Biochemist: The target is a DeoR-like protein with an HTH domain, from Bacteroidota.

Target sequence: MLKGERQALILSKLQEDKKVLSSDLSMQLNVSEDTIRRDLKELASEGKLLKVHGGAIITSQNLYAYKENEIYDHDKKL

Starting nanobody, numbered sequentially: QVQLQESGGGLVQAGGSLRLSCAASGSSVKFLDIGWYRQAPGKQREFVAISFKRGGFAAGSVKGRFTISRDNAKNTVYLQMNSLEPEDTAVYYCNVVFDGQAYWGQGTQVTVSA

This is the structural model for those sequences.
């Protein structure tokens, strides 16, 4: 799996789940947790997610869009 | 505990199609992100696709040929494989991360002849 593909997958999963854990990503993608931590660090430096302890959350722009969809289309609410 | 079982593998000619199934028990697939992996003899297990709770993501090597779907009533995720090539020959596995643990199926063999 190419680094760019792995990072695109991480962003797709984050968009769906709003939050990801490094340990879960490592197990799901079958790669080392250090590899995931580097990916999250790079993506954070590019402003594409917010790093938190043990993982990442979506950016404030994505939170804002999610909240708007939640108000309008409650059938997509988790 | 989650259990996964793959099925639907077999022998097919190049250009052909197969549909793989990943049947889950112990949790409903509507709460799960189920990944698909494959391993050819002598190679590392490689990512193929992931079925998110909504939508999915596919590796560039299979994008446009492989698609994913779900049947919540059968508690099953599907991998539809079209335009198969000999290099798609592998054992195919599904996995899930649930409650901080990884679960893998036993695998199903896909063989694509030239």
């Amino acid at each position: 799996m190419l680094k760019g593909e792995r990072q695109a997958l991480i962003l797709s999963k984050l968009q769906e789940d709003k939050k990801v854990l490094s340990s879960d990503l490592s197990m799901q993608l079958n790669v080392s947790e250090d590899t995931i931590r580097r990916d999250l660090k790079e993506l954070a430096s590019e402003g594409k997610l917010l790093k938190v302890h043990g993982g990442a959350i979506i950016t404030s722009q994505n939170l804002y869009a999610y909240k708007e969809n939640e108000i309008y289309d409650h059938d997509k609410k988790l | 505990q989650v259990q996964l079982q793959e099925s639907g593998g077999g022998l097919v000619q190049a250009g052909g199609s197969l549909r793989l199934s990943c049947a889950a028990s112990g949790s409903s697939v509507k709460f799960l992100d189920i990944g698909w992996y494959r391993q050819a003899p002598g190679k590392q297990r490689e990512f193929v696709a992931i079925s998110f709770k909504r939508g999915g993501f596919a590796a560039g090597s299979v994008k446009g040929r492989f698609t994913i779907s779900r049947d919540n009533a059968k508690n099953t995720v599907y991998l539809q494989m079209n335009s198969l090539e000999p290099e798609d020959t592998a054992v195919y596995y599904c996995n899930v991360v649930f409650d901080g643990q990884a679960y893998w199926g036993q695998g199903t063999q896909v063989t694509v002849s030239a």

Structural biologist: All the structures and binding effects here come from computational prediction, not from laboratory measurement.

Biochemist: In the binder's CDR3, G100 only grazes target D24 and M27. Is G100H an upgrade?

Structural biologist: Yes, a predicted upgrade, and it becomes the incumbent. Histidine rests against target D24 and hydrogen-bonds to it, probably helping by offering the carboxylate a donor that glycine cannot.

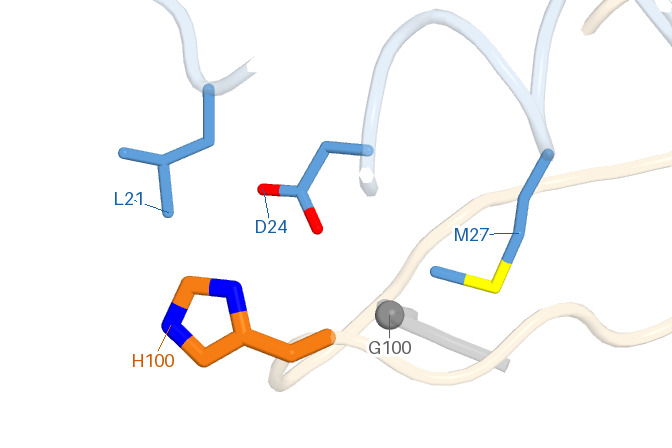
G100H near target L21, D24 and M27, with the old side chain gray, the new one orange and target residues blue. Here and below, any dashes link polar atoms that lie close in one sampled model; the text follows the consensus of the predictions, so the two can differ.

Biochemist: Nearby, binder A102 lies against target M27. Does A102P sacrifice binding strength?

Structural biologist: No, predicted strength is preserved, and the incumbent stays. Proline keeps the M27 contact, so another compact, nonpolar residue seems to serve equally well.

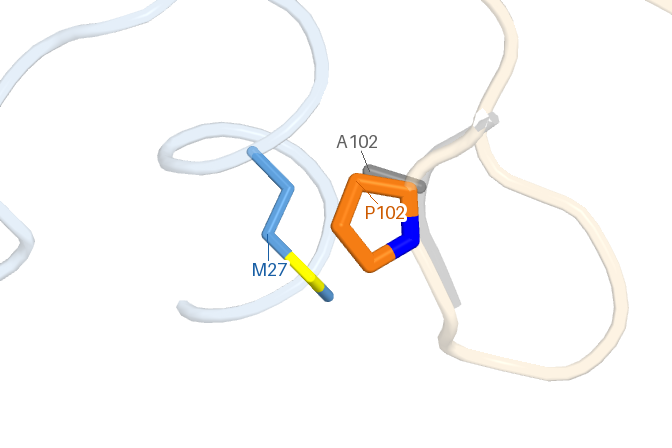
A102P beside target M27.

Biochemist: The next mutant combines V29I and I34V in CDR1 with G55S in CDR2. Binder I34 brushes target Q28, while V29 and G55 have no lasting contact. What is the net effect?

Structural biologist: A net gain in predicted binding, so all three carry forward. S55 hydrogen-bonds to target E16, while I29 stays off the target and V34 still just brushes Q28. The new bond is a plausible contributor, but no mutation is tested alone.

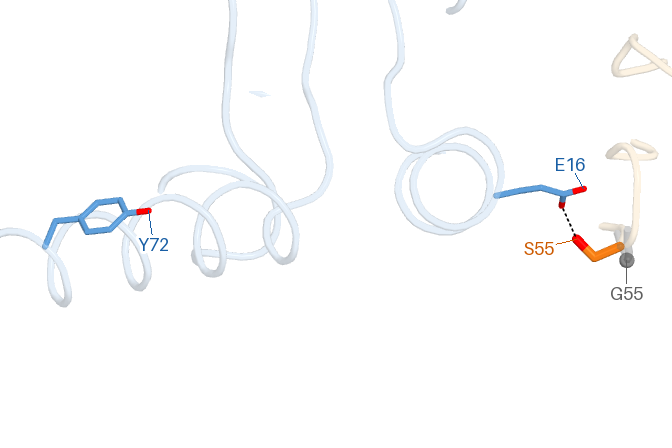
G55S with target E16 and Y72.

Biochemist: F52, in CDR2, covers target L9, S12, K13 and E16. Is the binder improved by F52A?

Structural biologist: It appears not; predicted binding worsens sharply. Alanine retains only a faint contact with target E16. The likely cost is the lost nonpolar cover over this helix, where leucine and the stem of lysine offer greasy surface.

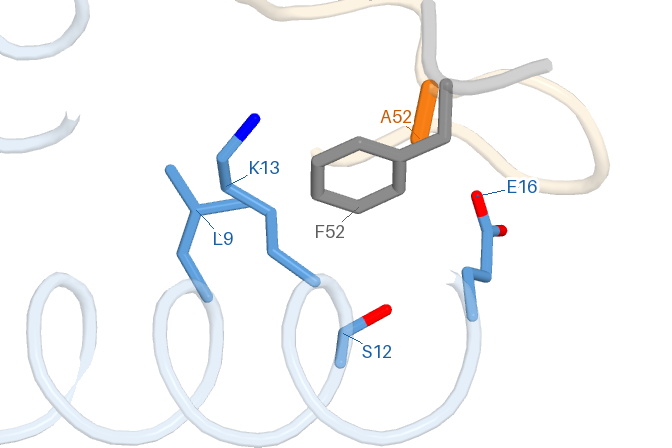
F52A against target L9, S12, K13 and E16.

Biochemist: Now take V34I, I50Y and F57L together. Binder V34 skims target Q28; in CDR2, I50 meets target L9 and Q28, and F57 meets E5, A8 and L9. Is binding diminished?

Structural biologist: Yes, greatly diminished in the model. Y50 keeps its neighbors and adds a hydrogen bond to target Q28, but L57 reaches only L9, and I34 has no stable contact. Crowding at 50 or thinner coverage at 57 could be responsible.

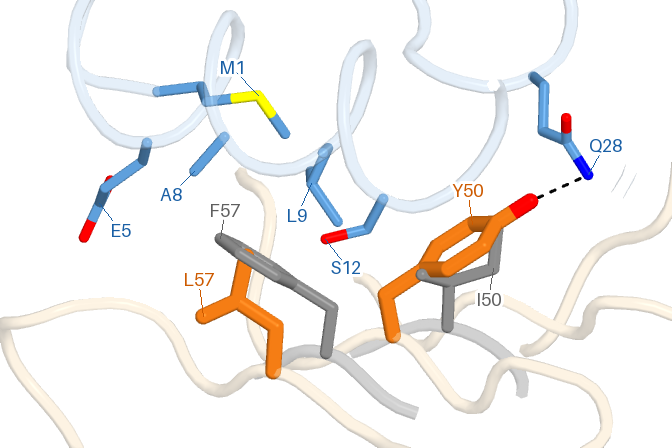
F57L and I50Y among target M1, E5, A8, L9, S12 and Q28.

Biochemist: In CDR3, N95 hydrogen-bonds to target Q28's backbone and side chain, and V97 nestles against target D24, M27 and Q28. F57 lies over target E5, A8 and L9. Is F57K with N95S and V97Q an upgrade?

Structural biologist: No, a predicted downgrade. Q97 hydrogen-bonds to target Q28 and the backbone of D24, but S95 loses its hold and K57 touches only L9. Binder I50 and F52 also leave L9. The new bonds apparently cannot repay these losses.

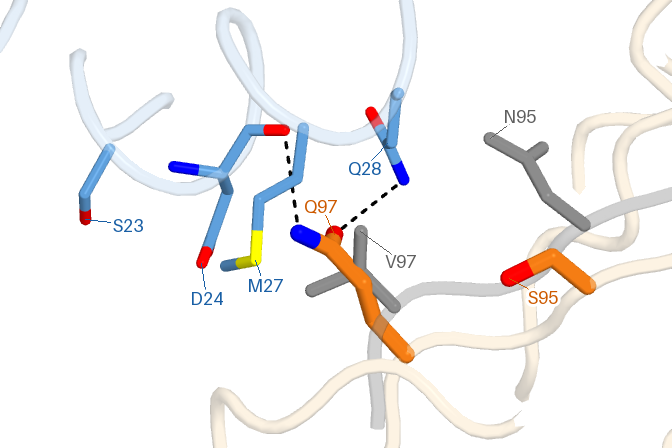
V97Q and N95S near target S23, D24, M27 and Q28.

Biochemist: Back to binder A102, next to target M27. Does A102Y sacrifice binding strength?

Structural biologist: Yes, much of the predicted strength is sacrificed. Tyrosine touches M27 and hydrogen-bonds to its backbone, but binder N95 loses its bond to the target Q28 backbone, and framework Y37 leaves target L29. The large ring probably unsettles its neighbors.

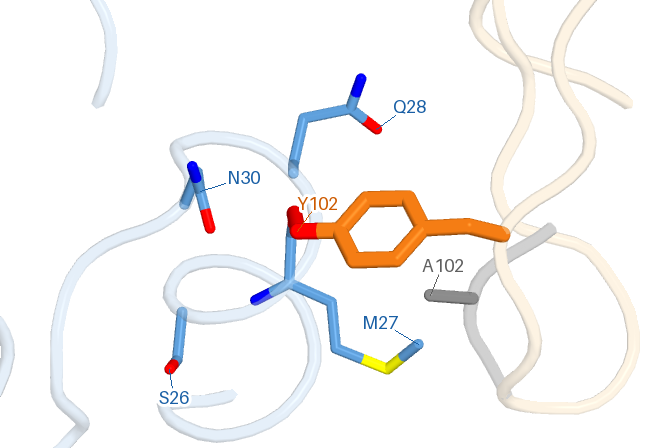
A102Y with target S26, M27, Q28 and N30.

Biochemist: R54, in CDR2, hydrogen-bonds through its backbone to target E16. What is the net effect of R54P?

Structural biologist: A large net loss in predicted binding. Proline touches E16, but the backbone bond disappears, as does the one from binder K53. Proline has no amide hydrogen to donate and restricts the loop's shape, which likely explains both losses.

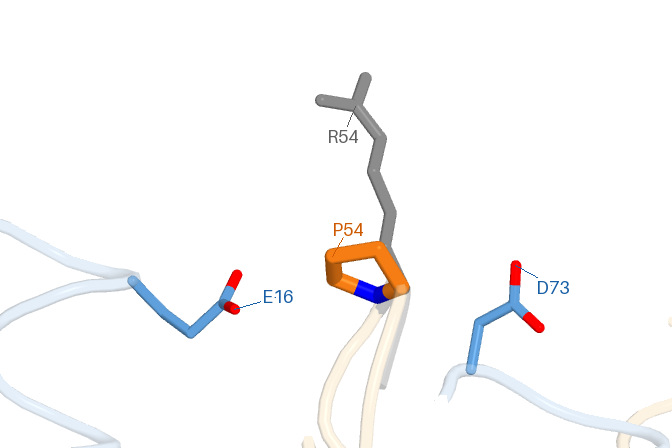
R54P near target E16 and D73, with the old binder laid onto the new pose.

Biochemist: Binder S55 also hydrogen-bonds to target E16. Is the design improved by S55T?

Structural biologist: It appears not; predicted binding is about the same, so serine stays. Threonine's hydroxyl keeps the bond, and its extra methyl seems to add nothing useful.

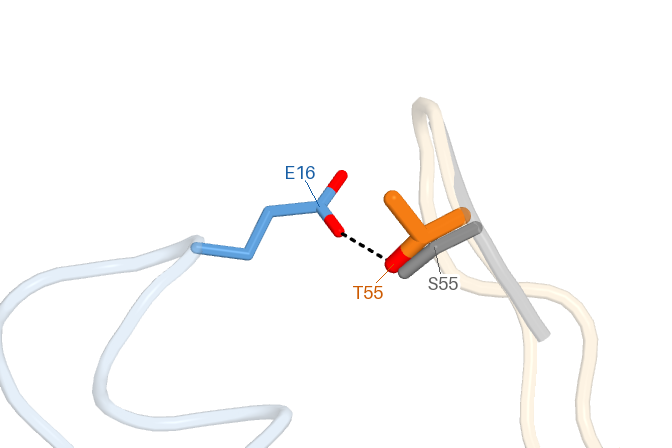
S55T beside target E16.

Biochemist: In CDR1, D33 forms a salt bridge with target K13, close to the like-charged D17, and G35 grazes target Q28. F52 spans target L9, S12, K13 and E16. Is binding diminished with D33H, G35Q and F52N?

Structural biologist: Yes, the prediction falls steeply. H33, Q35 and N52 hydrogen-bond to target D17, the Q28 backbone and S12, respectively. However, the salt bridge goes, position 52 leaves L9 and K13, and binder N95 loses its bond to the Q28 backbone. Extra polar contacts seem poor substitutes, though the blame cannot be divided.

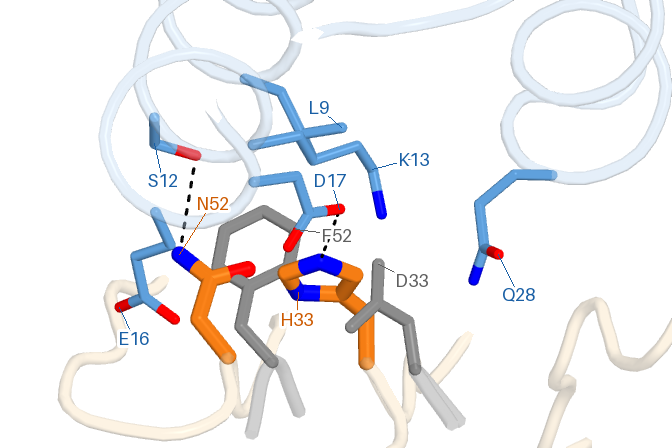
F52N and D33H with target L9, S12, K13, E16, D17 and Q28.

Biochemist: Binder S55 bonds to target E16, V96 in CDR3 hardly reaches target Q28, and A102 contacts target M27. Is S55G with V96T and A102P an upgrade?

Structural biologist: No, more of a sidegrade in the model, and none is kept. T96 and P102 mirror the old contacts, while binder positions 53, 54 and 55 lose their hydrogen bonds to E16. Those bonds may be dispensable here, unless the other mutations compensate. That also suggests R54P suffers from more than lost bonds, perhaps loop strain.

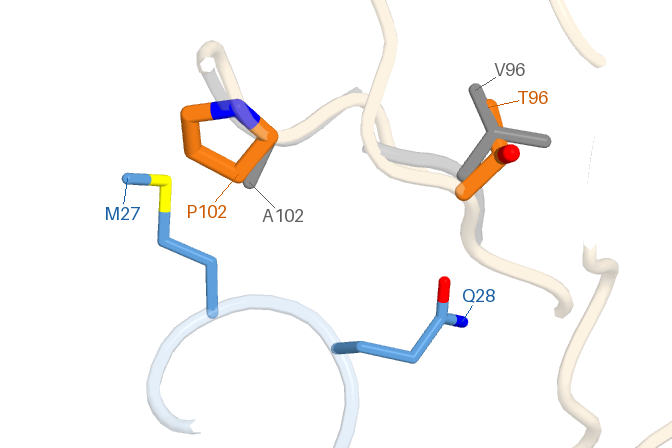
A102P and V96T beside target M27 and Q28.

Biochemist: Binder F52 and F57 together cover the target helix from E5 to E16, and Q101 in CDR3 skims target M27. Does combining F52E, F57L and Q101T sacrifice binding strength?

Structural biologist: Yes, predicted strength drops heavily, and the model finds no reliable arrangement for the complex, so new contacts cannot be described. A carboxylate facing target L9 and E16 could be unfavorable, but that is conjecture.

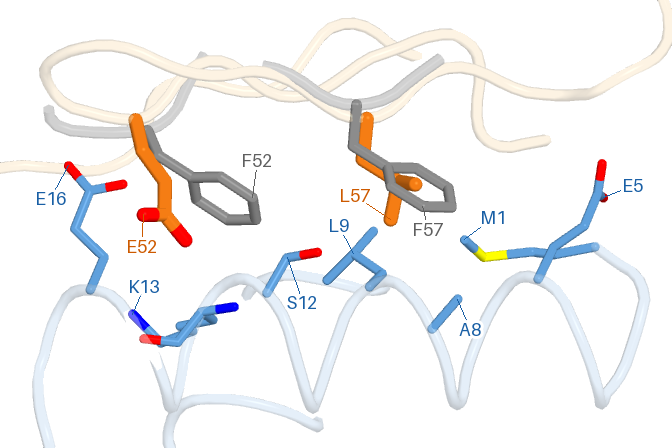
F57L and F52E near target M1, E5, A8, L9, S12, K13 and E16, with the mutant laid onto the earlier design's pose.

Biochemist: Next are F57M, D99Q and A102P. Binder F57 contacts target E5, A8 and L9, D99 in CDR3 has no regular partner, and A102 meets target M27. What is the net effect?

Structural biologist: Essentially no net effect is predicted, so the incumbent stands. Q99 remains unengaged and P102 keeps M27. Methionine reaches both target A8 and L9, whereas leucine and lysine at 57 reach only L9 in earlier mutants. A long nonpolar chain may therefore stand in for the ring.

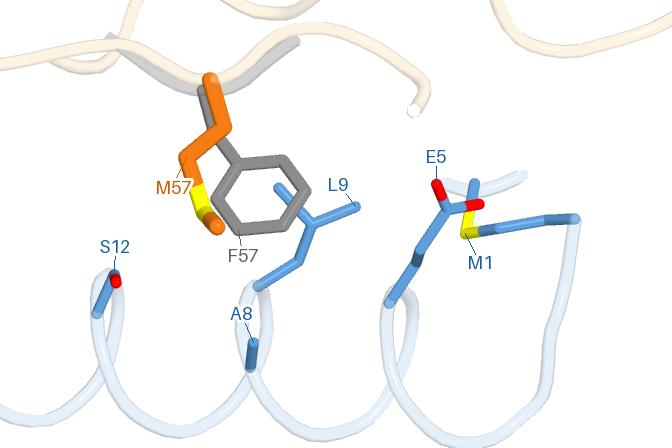
F57M with target M1, E5, A8, L9 and S12.

Biochemist: Binder I50 sits against target L9 and Q28. Is the design improved by I50W?

Structural biologist: It appears not; predicted binding is much worse. Tryptophan extends the contacts to target K13 and L29, but binder N95 loses both hydrogen bonds to Q28. The ring is probably too bulky here, which would also fit the mutant containing I50Y.

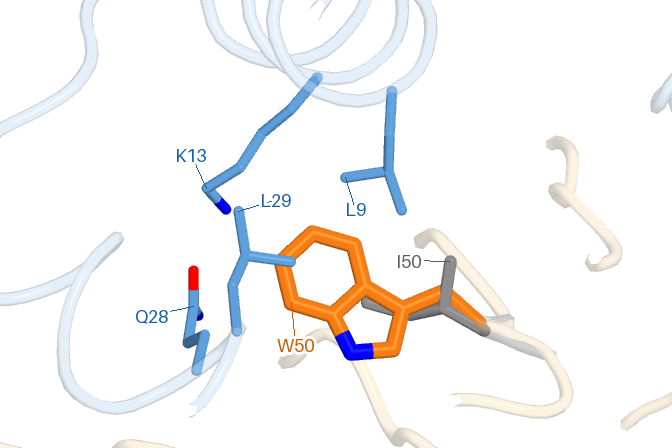
I50W among target L9, K13, Q28 and L29, with the old binder laid onto the new pose.

Biochemist: Binder D33 pairs with target K13 while lying near the negative D17. Is binding diminished in the D33L mutant?

Structural biologist: Yes, severely diminished, as modelled. Leucine touches target K13 and Q28 but cannot form the salt bridge. The binder shifts, with Y37 leaving target L29 and framework F47 leaving target L9. The charge pair likely helps position the whole interface.

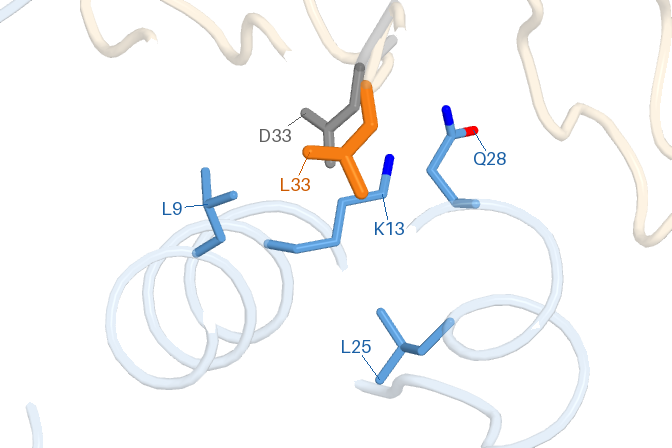
D33L near target L9, K13, L25 and Q28, with the old binder laid onto the new pose.

Biochemist: Again take binder A102, resting on target M27. Is A102S an upgrade?

Structural biologist: No, a large predicted downgrade. Serine scarcely touches M27, the binder moves, and the same Y37 and N95 contacts vanish as with tyrosine. Small size alone is apparently insufficient: this spot seems to need a residue both compact and nonpolar.

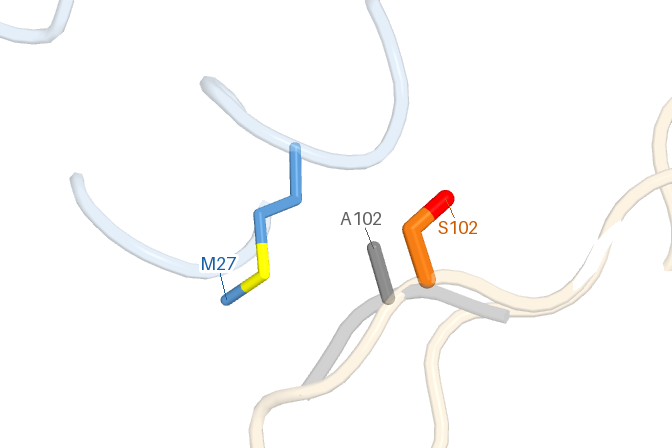
A102S beside target M27.

Biochemist: Binder F52 lies across target L9, S12, K13 and E16. Does F52L sacrifice binding strength?

Structural biologist: No, predicted strength improves, making this the incumbent. Leucine keeps all four contacts, and binder Y37 gains one with target N30. Given the alanine result, the site seems to need nonpolar bulk but not aromaticity. The contacts do not clearly explain leucine's advantage.

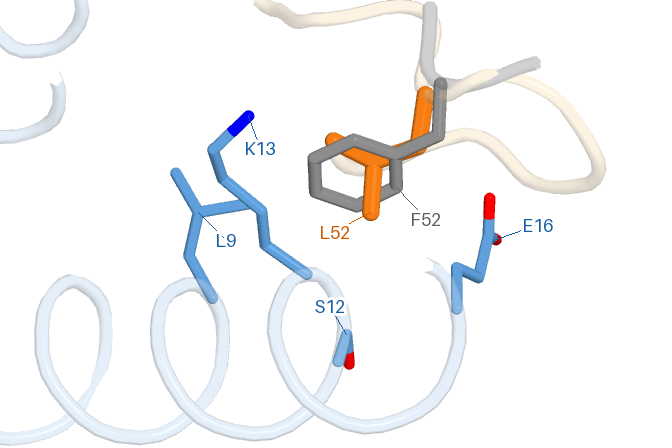
F52L against target L9, S12, K13 and E16.

Biochemist: Which design is best overall?

Structural biologist: That last mutant, carrying V29I, I34V, F52L, G55S and G100H. It is predicted to bind far better than the start, with a confidently modelled interface.

Final sequence: QVQLQESGGGLVQAGGSLRLSCAASGSSIKFLDVGWYRQAPGKQREFVAISLKRSGFAAGSVKGRFTISRDNAKNTVYLQMNSLEPEDTAVYYCNVVFDHQAYWGQGTQVTVSA

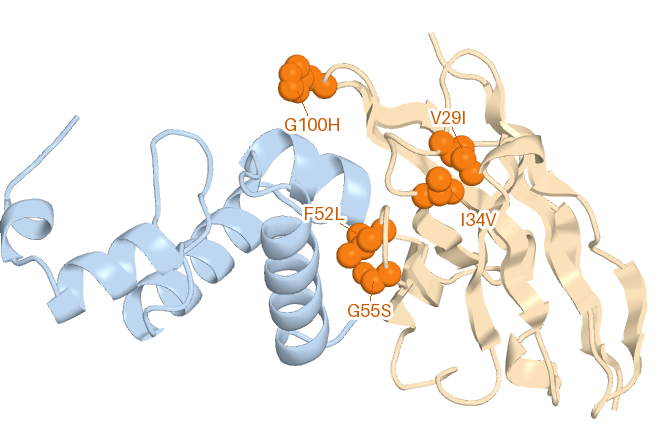
The final complex, with the target pale blue, the binder pale orange and side chains that differ from the start as orange spheres.

Biochemist: What does this target want from a binder?

Structural biologist: The predictions favor well-fitted nonpolar cover on the helix around target L9: leucine at binder position 52, with phenylalanine next best, isoleucine at 50, and phenylalanine or perhaps methionine at 57. Beside that patch, they favor binder D33 paired with target K13, and a CDR2 loop that can follow target E16, with K53 bridging to target D17 and serine or threonine suiting 55.

On the other helix, they favor binder N95 and Y37 hydrogen-bonding to target Q28, V97 against target D24, M27 and Q28, histidine at 100 for D24, and alanine or proline at 102 for M27.

They disfavor large rings at 50 or 102, serine at 102, proline at 54, removing the charge at 33, and a tiny or probably a polar residue at 52. Above all, avoid adding contacts at the expense of the K13 salt bridge, the Q28 hydrogen bonds or the cover over L9.